# Side-chain replacements in a minibinder against Hoeflea heme oxygenase

The target is heme oxygenase from Hoeflea.

Target sequence: MGDFATAGAYAAYVRKTHRFRRCIEAALCDTVDSGWTLDPIAGLAGRDLADLGLSPLPKADVPPWSPSPAARLGAAYVLEGSALGARLLLQRAQAIGLRQDFGARHLAHQSADPRRWRAFLTVLEALPDEMHQAAVAAAGDAFRLAFSIYSETADEFAPTDRSYQL

Starting binder sequence: MSEELKEMEKELEEIERELEEAEEGEKPEVSKDFLERIYERLYRLLERLMEAGEKYRYYAPLFFYVAAFLMEVQEALKEAERR

Co-folded model of the target and the binder:
């Protein structure tokens, strides 16, 4: 894959990451205290899109999320897990000329604290046994949302499908 | 680490090796048919990771790695079709 194809792949990734995070972070921001502070990146991904001259994707329909603390932790597991690859992706973005303050802002943020994942797992492991099923169910819902967004083809992705062919 | 996770990691490594080998030739053109096969394997792998239920704590990083790889193959297929 060449440099230009890699730039196109990054653009698609950021648009889909922005869509995913925008939906799920909004659904989780107003819920009760779960013992873990969500790390929002939707705004940073949106600024990265603006740097790249890209339009955001339409917001996806997301069913209401359960307000339980266990469900919040289950969803947060997917969000924190999505951050683990950010250091590699940041390096790839930098290789095509993007920077921590231009186009790759959300990746720099996600990779800033390498201890965050282990700290989160400690909180998740402290969850009482009777609450694990709710956490697993919410994680499943988050994975299904991510699968639908990230596996989506370009035709659903581009409302003005033929106008960008150059 | 579960036996299922090990199988999925092996499949991913095989996919990466096959793609690397296809790109190392003197003409590093990758056929559309080859890319479509790689796409299907990544799509199935992502689907398996989504369905992995109670093993999510070990699968989340792998899921998003595979999702990023699928994005790269999707873009390569779009380039191949725009010819």
């Amino acid at each position: 894959m060449g440099d230009f194809a890699t730039a196109g792949a990054y653009a698609a990734y950021v648009r889909k990451t922005h869509r995913f995070r925008r939906c799920i972070e909004a659904a989780l921001c107003d819920t009760v205290d779960s013992g873990w502070t969500l790390d929002p990146i939707a705004g940073l991904a949106g600024r990265d899109l603006a740097d790249l001259g890209l339009s955001p994707l339409p917001k996806a329909d997301v069913p209401p999320w359960s307000p339980s603390p266990a469900a919040r932790l289950g969803a947060a597991y997917v969000l924190e897990g999505s951050a683990l690859g950010a250091r590699l992706l940041l390096q790839r973005a930098q290789a095509i000329g993007l920077r921590q303050d231009f186009g790759a802002r959300h990746l720099a943020h996600q990779s800033a604290d390498p201890r965050r994942w282990r700290a989160f797992l400690t909180v998740l492991e402290a969850l009482p046994d009777e609450m694990h099923q709710a956490a697993v169910a919410a994680a499943g819902d988050a994975f299904r949302l991510a699968f639908s967004i990230y596996s989506e083809t370009a035709d659903e992705f581009a409302p003005t499908d033929r106008s960008y062919q150059l | 680490m579960s036996e299922e996770l090990k199988e999925m990691e092996k499949e991913l490594e095989e996919i990466e090796r096959e793609l690397e080998e296809a790109e190392e030739g003197e003409k590093p053109e990758v056929s559309k048919d080859f890319l479509e096969r790689i796409y299907e394997r990544l799509y199935r792998l992502l689907e398996r990771l989504m369905e992995a239920g109670e093993k999510y704590r070990y699968y989340a990083p792998l899921f998003f790695y595979v999702a990023a790889f699928l994005m790269e193959v999707q873009e390569a297929l779009k380039e191949a079709e725009r010819r």

All structures and binding changes here come from computational prediction, not measurement.

## p.Tyr56Gly

One would expect the p.Tyr56Gly variant to bind far more tightly than the starting design. In the binder loop between helices 2 and 3, Tyr56 rests against target Tyr77 and hydrogen-bonds to it through the backbone, whereas glycine only grazes target Val136. Binder Tyr58 now lies against Tyr77 and binder Pro61 meets target Gly81, although hydrogen bonds from binder Arg57 and Gln74 lapse. A small, flexible residue may let the loop seat better. This variant becomes the baseline.

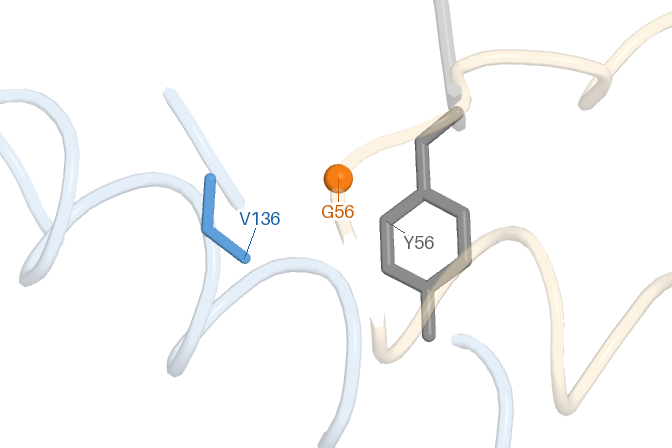
The p.Tyr56Gly site near target Val136, with the old side chain in gray, the new residue in orange and the target in blue. In every panel, a dashed line is a polar contact in that particular model; the text goes by what most predictions agree on, which may be fewer bonds.

## p.Leu19Ile

With p.Leu19Ile, the binder is predicted to hold the target about as firmly as the baseline does. Neither isomer makes lasting target contact from this helix 1 position, which probably explains the indifference. Leucine stays.

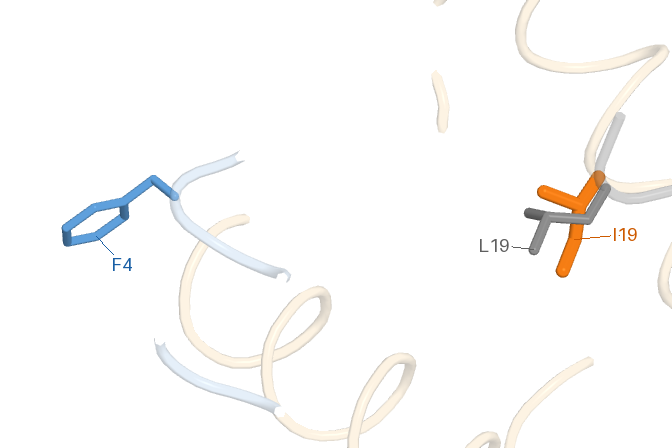
The p.Leu19Ile replacement and target Phe4.

## p.Tyr43Trp, p.Tyr58Leu and p.Glu72Leu

Should these replacements be adopted together, the model predicts a much weaker hold, and it cannot place the binder reliably. In the baseline, Tyr43 of helix 2 lies against target Phe147 and Ser151. On helix 3, Tyr58 engages target Tyr77, while Glu72 touches target Ala9 and hydrogen-bonds to the backbone of Ala5. Leucine could not make that side-chain bond, but no single replacement can be blamed. The set is discarded.

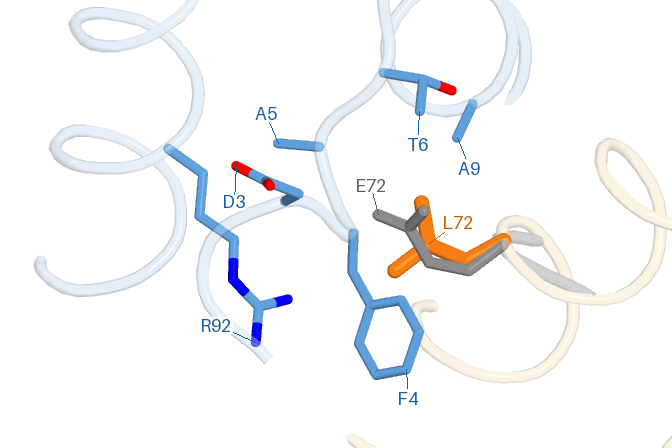
The p.Glu72Leu replacement, overlaid on the earlier pose, near target Ala5, Ala9 and Arg92.

## p.Glu75Arg

The p.Glu75Arg variant is classified as strongly affinity-reducing in the prediction, with no dependable bound arrangement. Glu75 of binder helix 3 sits against target Gly8 and Ala9. A longer, oppositely charged side chain may not fit against this stretch of helix, though the new contacts are unknown. Glutamate is retained.

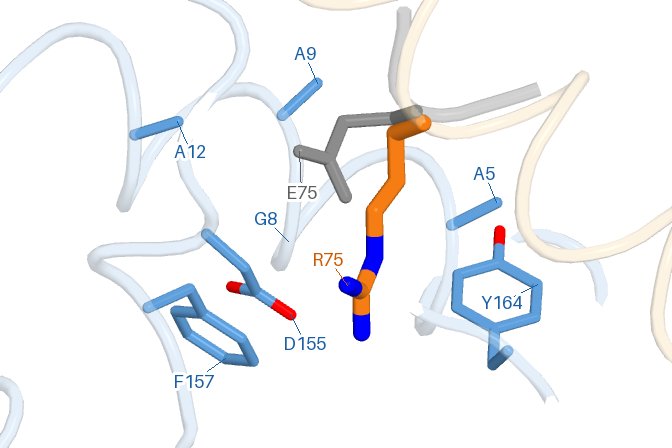
The p.Glu75Arg replacement beside target Gly8, Ala9 and Ala12.

## p.Gln74Lys

Under p.Gln74Lys, predicted affinity falls steeply. Gln74 of binder helix 3 hydrogen-bonds to target Lys16. The incoming lysine touches target Thr153 but brings its positive charge close to Lys16, and binder Leu70 loses contact with target Ser151. Trading a hydrogen bond for repulsion is the likely cost, and the baseline stands.

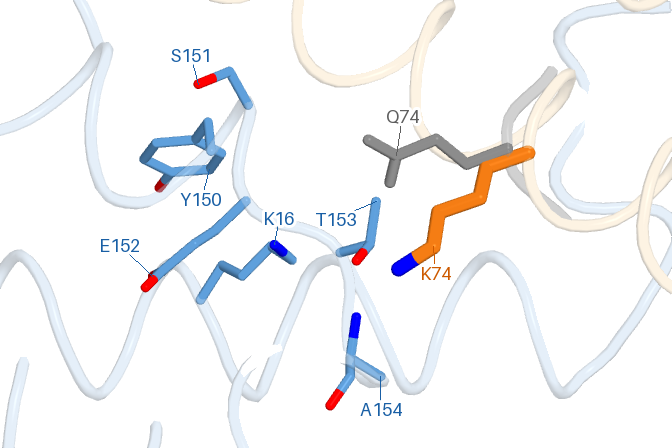
The p.Gln74Lys replacement with target Lys16, Ser151 and Thr153.

## p.Gln74Trp

One would expect p.Gln74Trp to bind more weakly than the baseline. The indole rests on target Thr153 and hydrogen-bonds to its backbone, and binder Tyr58 gains contact with target Ala139, but the bond to target Lys16 is again missing. Tryptophan carries no charge, which may explain why it fares less badly than lysine. Glutamine stays.

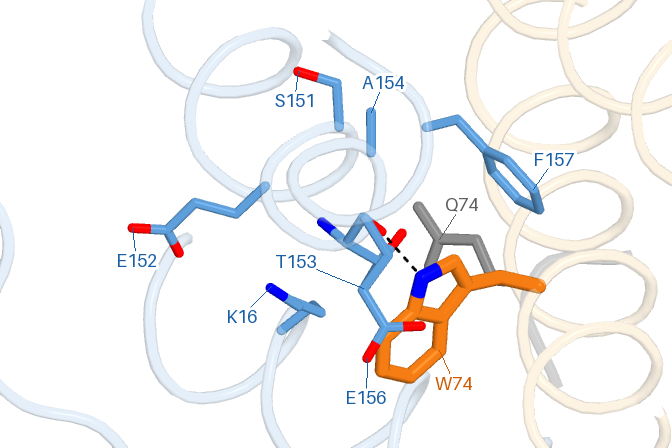
The p.Gln74Trp replacement near target Lys16, Thr153 and Phe157.

## p.Met71Ile

With p.Met71Ile, the modelled binder holds the target more firmly. From helix 3, methionine contacts target Ala12, Tyr13 and Lys16; isoleucine keeps these and adds Tyr150. Binder Gln74 regains a hydrogen bond to the backbone of target Ser151, and binder Tyr58 meets target Val136 and Ala139. The compact, branched side chain plausibly fits this site more snugly than flexible methionine. This variant is the new baseline.

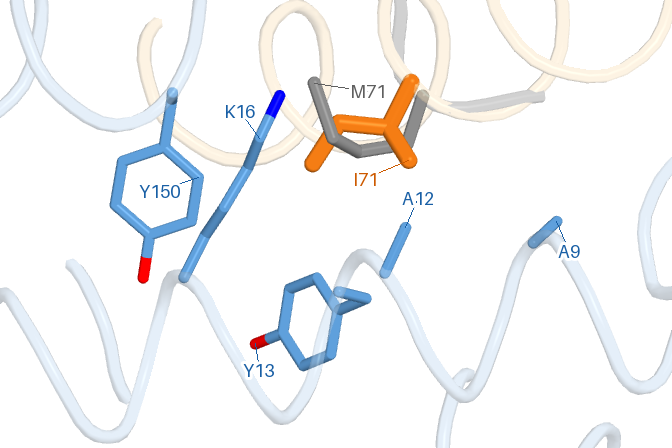
The p.Met71Ile replacement among target Ala12, Tyr13, Lys16 and Tyr150.

## p.Glu20Ala

Should p.Glu20Ala be adopted, the target is expected to be held about equally tightly. Glu20 of binder helix 1 merely brushes target Met1, so alanine, which makes no persistent contact, apparently gives up little. The baseline is unchanged.

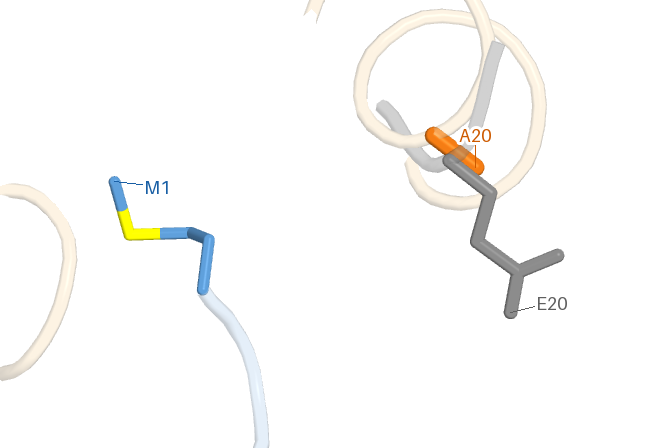
The p.Glu20Ala replacement and target Met1.

## p.Glu54Thr

The prediction classes p.Glu54Thr as essentially affinity-neutral. Glu54 of binder helix 2 touches target Gly140 and forms a salt bridge with Arg144. Threonine lies against both without the charge pairing, and binder Glu72 picks up target Gly2. The salt bridge seems dispensable, perhaps because the new packing compensates. The variant is not kept.

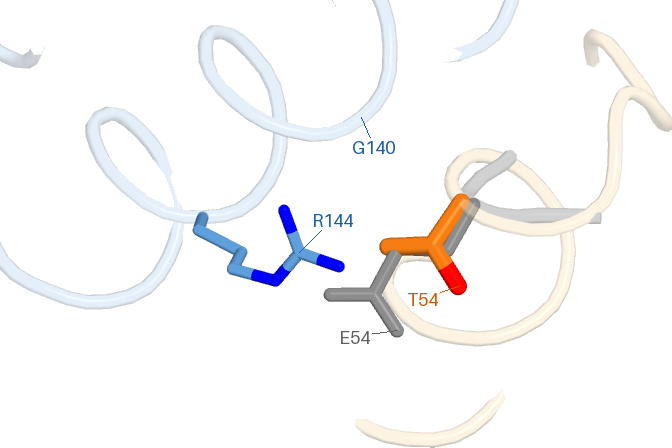
The p.Glu54Thr replacement beside target Gly140 and Arg144.

## p.Ala76Glu

Under p.Ala76Glu, computed affinity holds roughly steady. Alanine at this helix 3 position has no regular target partner; glutamate reaches target Met1, and binder Gln74 adds contact with target Thr153. Touching a chain terminus, which is often mobile, may be worth little. Alanine remains.

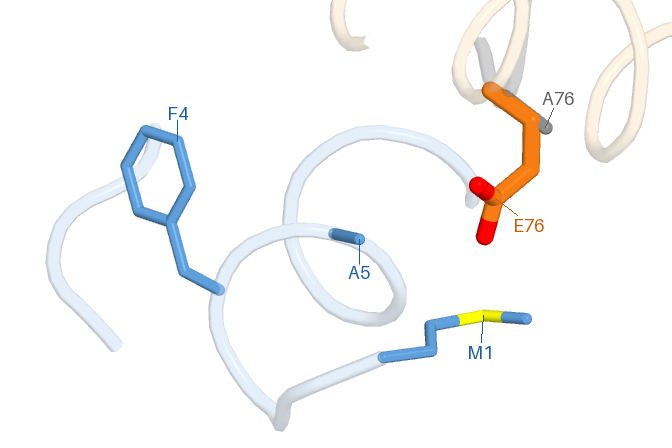
The p.Ala76Glu replacement near target Met1, Phe4 and Ala5.

## p.Phe63Tyr, p.Phe69Gln and p.Gln74Phe

One would expect this helix 3 variant to bind far more weakly than the baseline. Binder Phe63 nestles among target Phe143, Ala146 and Phe147; tyrosine hydrogen-bonds to the backbones of Phe143 and Phe147 but no longer packs against the latter. Binder position 69 stays marginal, skimming target Arg92 instead of Met1. Binder Phe74 touches target Thr153 and Phe157 but forfeits the hydrogen bonds to Lys16, Ser151 and Glu152. That loss echoes the other replacements of Gln74, though its share cannot be separated. The set is rejected.

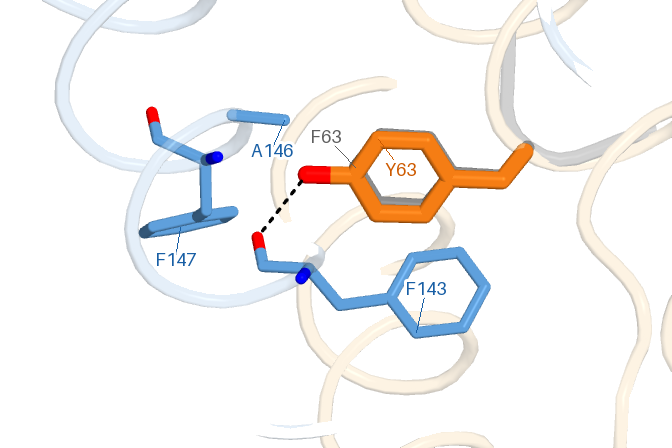
The p.Phe63Tyr replacement with target Phe143, Ala146 and Phe147.

## p.Gly53Ala, p.Phe64Tyr and p.Arg82Phe

With these replacements, the binder is predicted to hold the target much less firmly. Phe64 of helix 3 occupies a pocket formed by target Phe20, Val78, Ser82, Ala146 and Tyr150. Tyrosine hydrogen-bonds to the Val78 backbone and meets Gly81, but loses Phe20 and Ala146. On binder helix 2, Ala53 presses on target Phe143, which glycine only skims, while binder position 82 stays clear of the target. Binder Glu54, Ala60 and Ile71 also shed contacts. The added hydroxyl may disturb a largely nonpolar pocket, but it is not tested alone. The baseline is retained.

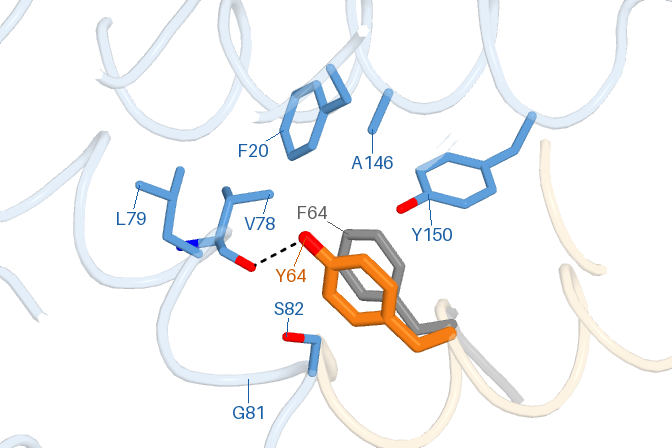
The p.Phe64Tyr replacement among target Phe20, Val78, Ser82, Ala146 and Tyr150.

## p.Leu70Phe

Should p.Leu70Phe be adopted, the computed hold on the target will be much the same. Either side chain reaches from helix 3 to target Ser151, and binder Glu75 loses contact with target Gly8. The ring finds no new partner, so its bulk seems to add nothing. Leucine is kept.

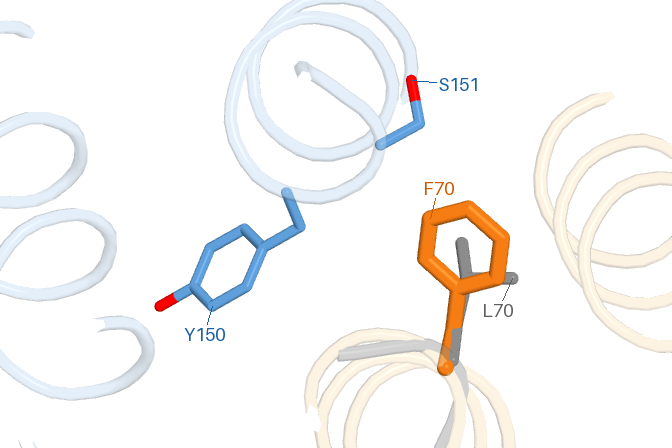
The p.Leu70Phe replacement beside target Tyr150 and Ser151.

## p.Pro28Val

The p.Pro28Val variant falls in the affinity-neutral class of predictions. This binder loop position is away from the target with either residue, and the lapse of contact between binder Tyr58 and target Val136 has little apparent effect. Proline stays.

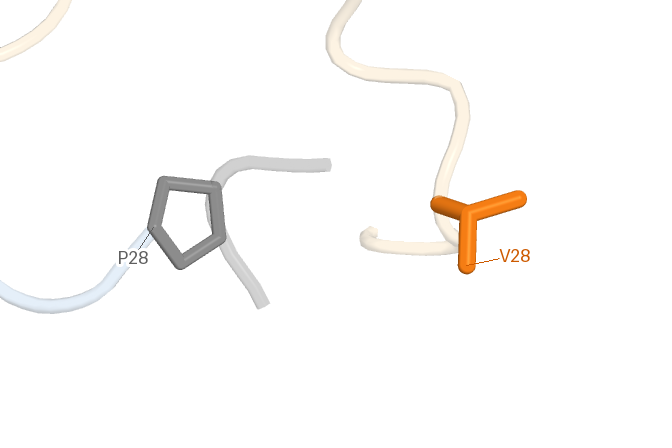
The p.Pro28Val replacement, with no target residue near enough to draw.

## p.Met50Val, p.Ile71Trp and p.Glu75Arg

Under this combination, predicted affinity drops sharply and the binder's placement becomes uncertain. Valine shortens Met50 of helix 2, which in the baseline spans target Phe143, Arg144 and Phe147. Tryptophan could crowd the site that Ile71 fills beside target Tyr13 and Tyr150. However, p.Glu75Arg alone has a similar result, so the other replacements cannot be judged. None is carried forward.

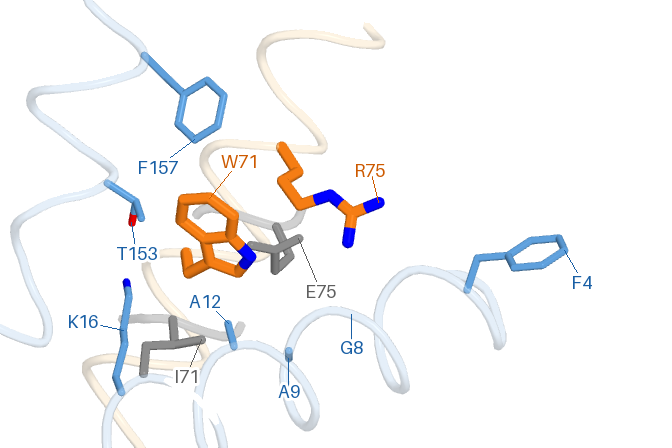
The p.Ile71Trp and p.Glu75Arg replacements near target Gly8, Ala9, Ala12 and Lys16.

## p.Glu23Lys, p.Glu54Thr and p.Arg57Pro

One would expect this variant to bind more tightly than the baseline. On binder helix 1, Lys23 gives up the glutamate's hydrogen bond to the backbone of target Met1. Binder Thr54 lies against target Val136 and Ala139 instead of Gly140 and Arg144. In the binder loop, Pro57 meets target Leu121, where arginine has no stable partner.

The neighbors rearrange: binder Tyr58 leaves target Tyr77 and Val136 for Trp117, and the backbones of binder Gly53 and Gly56 hydrogen-bond to Tyr77. Proline may stiffen the loop in a favorable shape, but neither it nor Lys23 is tested singly, and p.Glu54Thr alone is neutral in the prediction. The whole set is adopted.

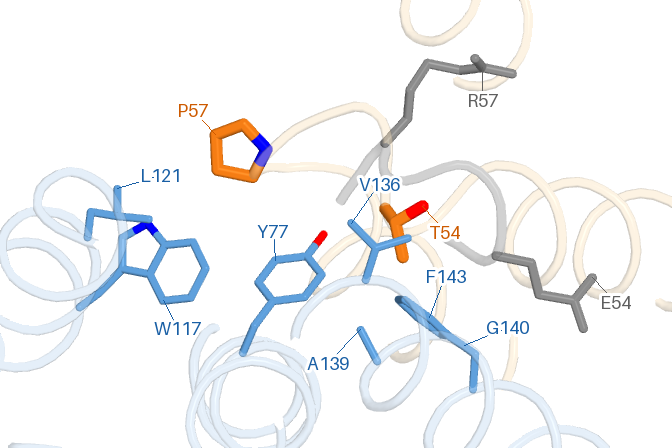
The p.Glu54Thr and p.Arg57Pro replacements near target Tyr77, Trp117, Leu121, Val136 and Ala139.

## The resulting design

The best design carries p.Glu23Lys, p.Glu54Thr, p.Tyr56Gly, p.Arg57Pro and p.Met71Ile. It is predicted to bind far more tightly than the starting design, through a confidently modelled interface.

Final binder sequence: MSEELKEMEKELEEIERELEEAKEGEKPEVSKDFLERIYERLYRLLERLMEAGTKGPYYAPLFFYVAAFLIEVQEALKEAERR

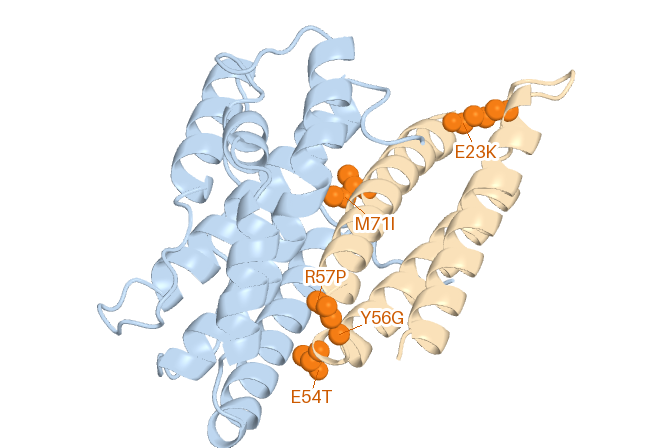
The whole complex, with the target pale blue, the binder pale orange and side chains that differ from the start as orange spheres.

## What the target wants from a binder

The predictions favor a largely nonpolar face on binder helices 2 and 3. Binder Tyr43, Leu46, Met50 and Phe63 cover target Phe147, Phe64 fills the pocket beside target Phe20 and Tyr150, and branched Ile71 adjoins target Tyr13 and Tyr150. Tyrosine at binder position 63 or 64 is suspect, though only on evidence from combined replacements.

In the binder loop, the model prefers glycine to tyrosine at 56. It also favors Thr54 and Pro57 in company with Lys23, an arrangement that presents backbone to target Tyr77. Toward the end of binder helix 3, it favors Gln74 as a neutral hydrogen-bond partner for target Lys16, and Glu75 against target Gly8, Ala9 and Ala12. Lysine or a bulky aromatic at 74 and arginine at 75 are best avoided, while the replacements tried at binder positions 19, 20, 28, 70 and 76 make little predicted difference.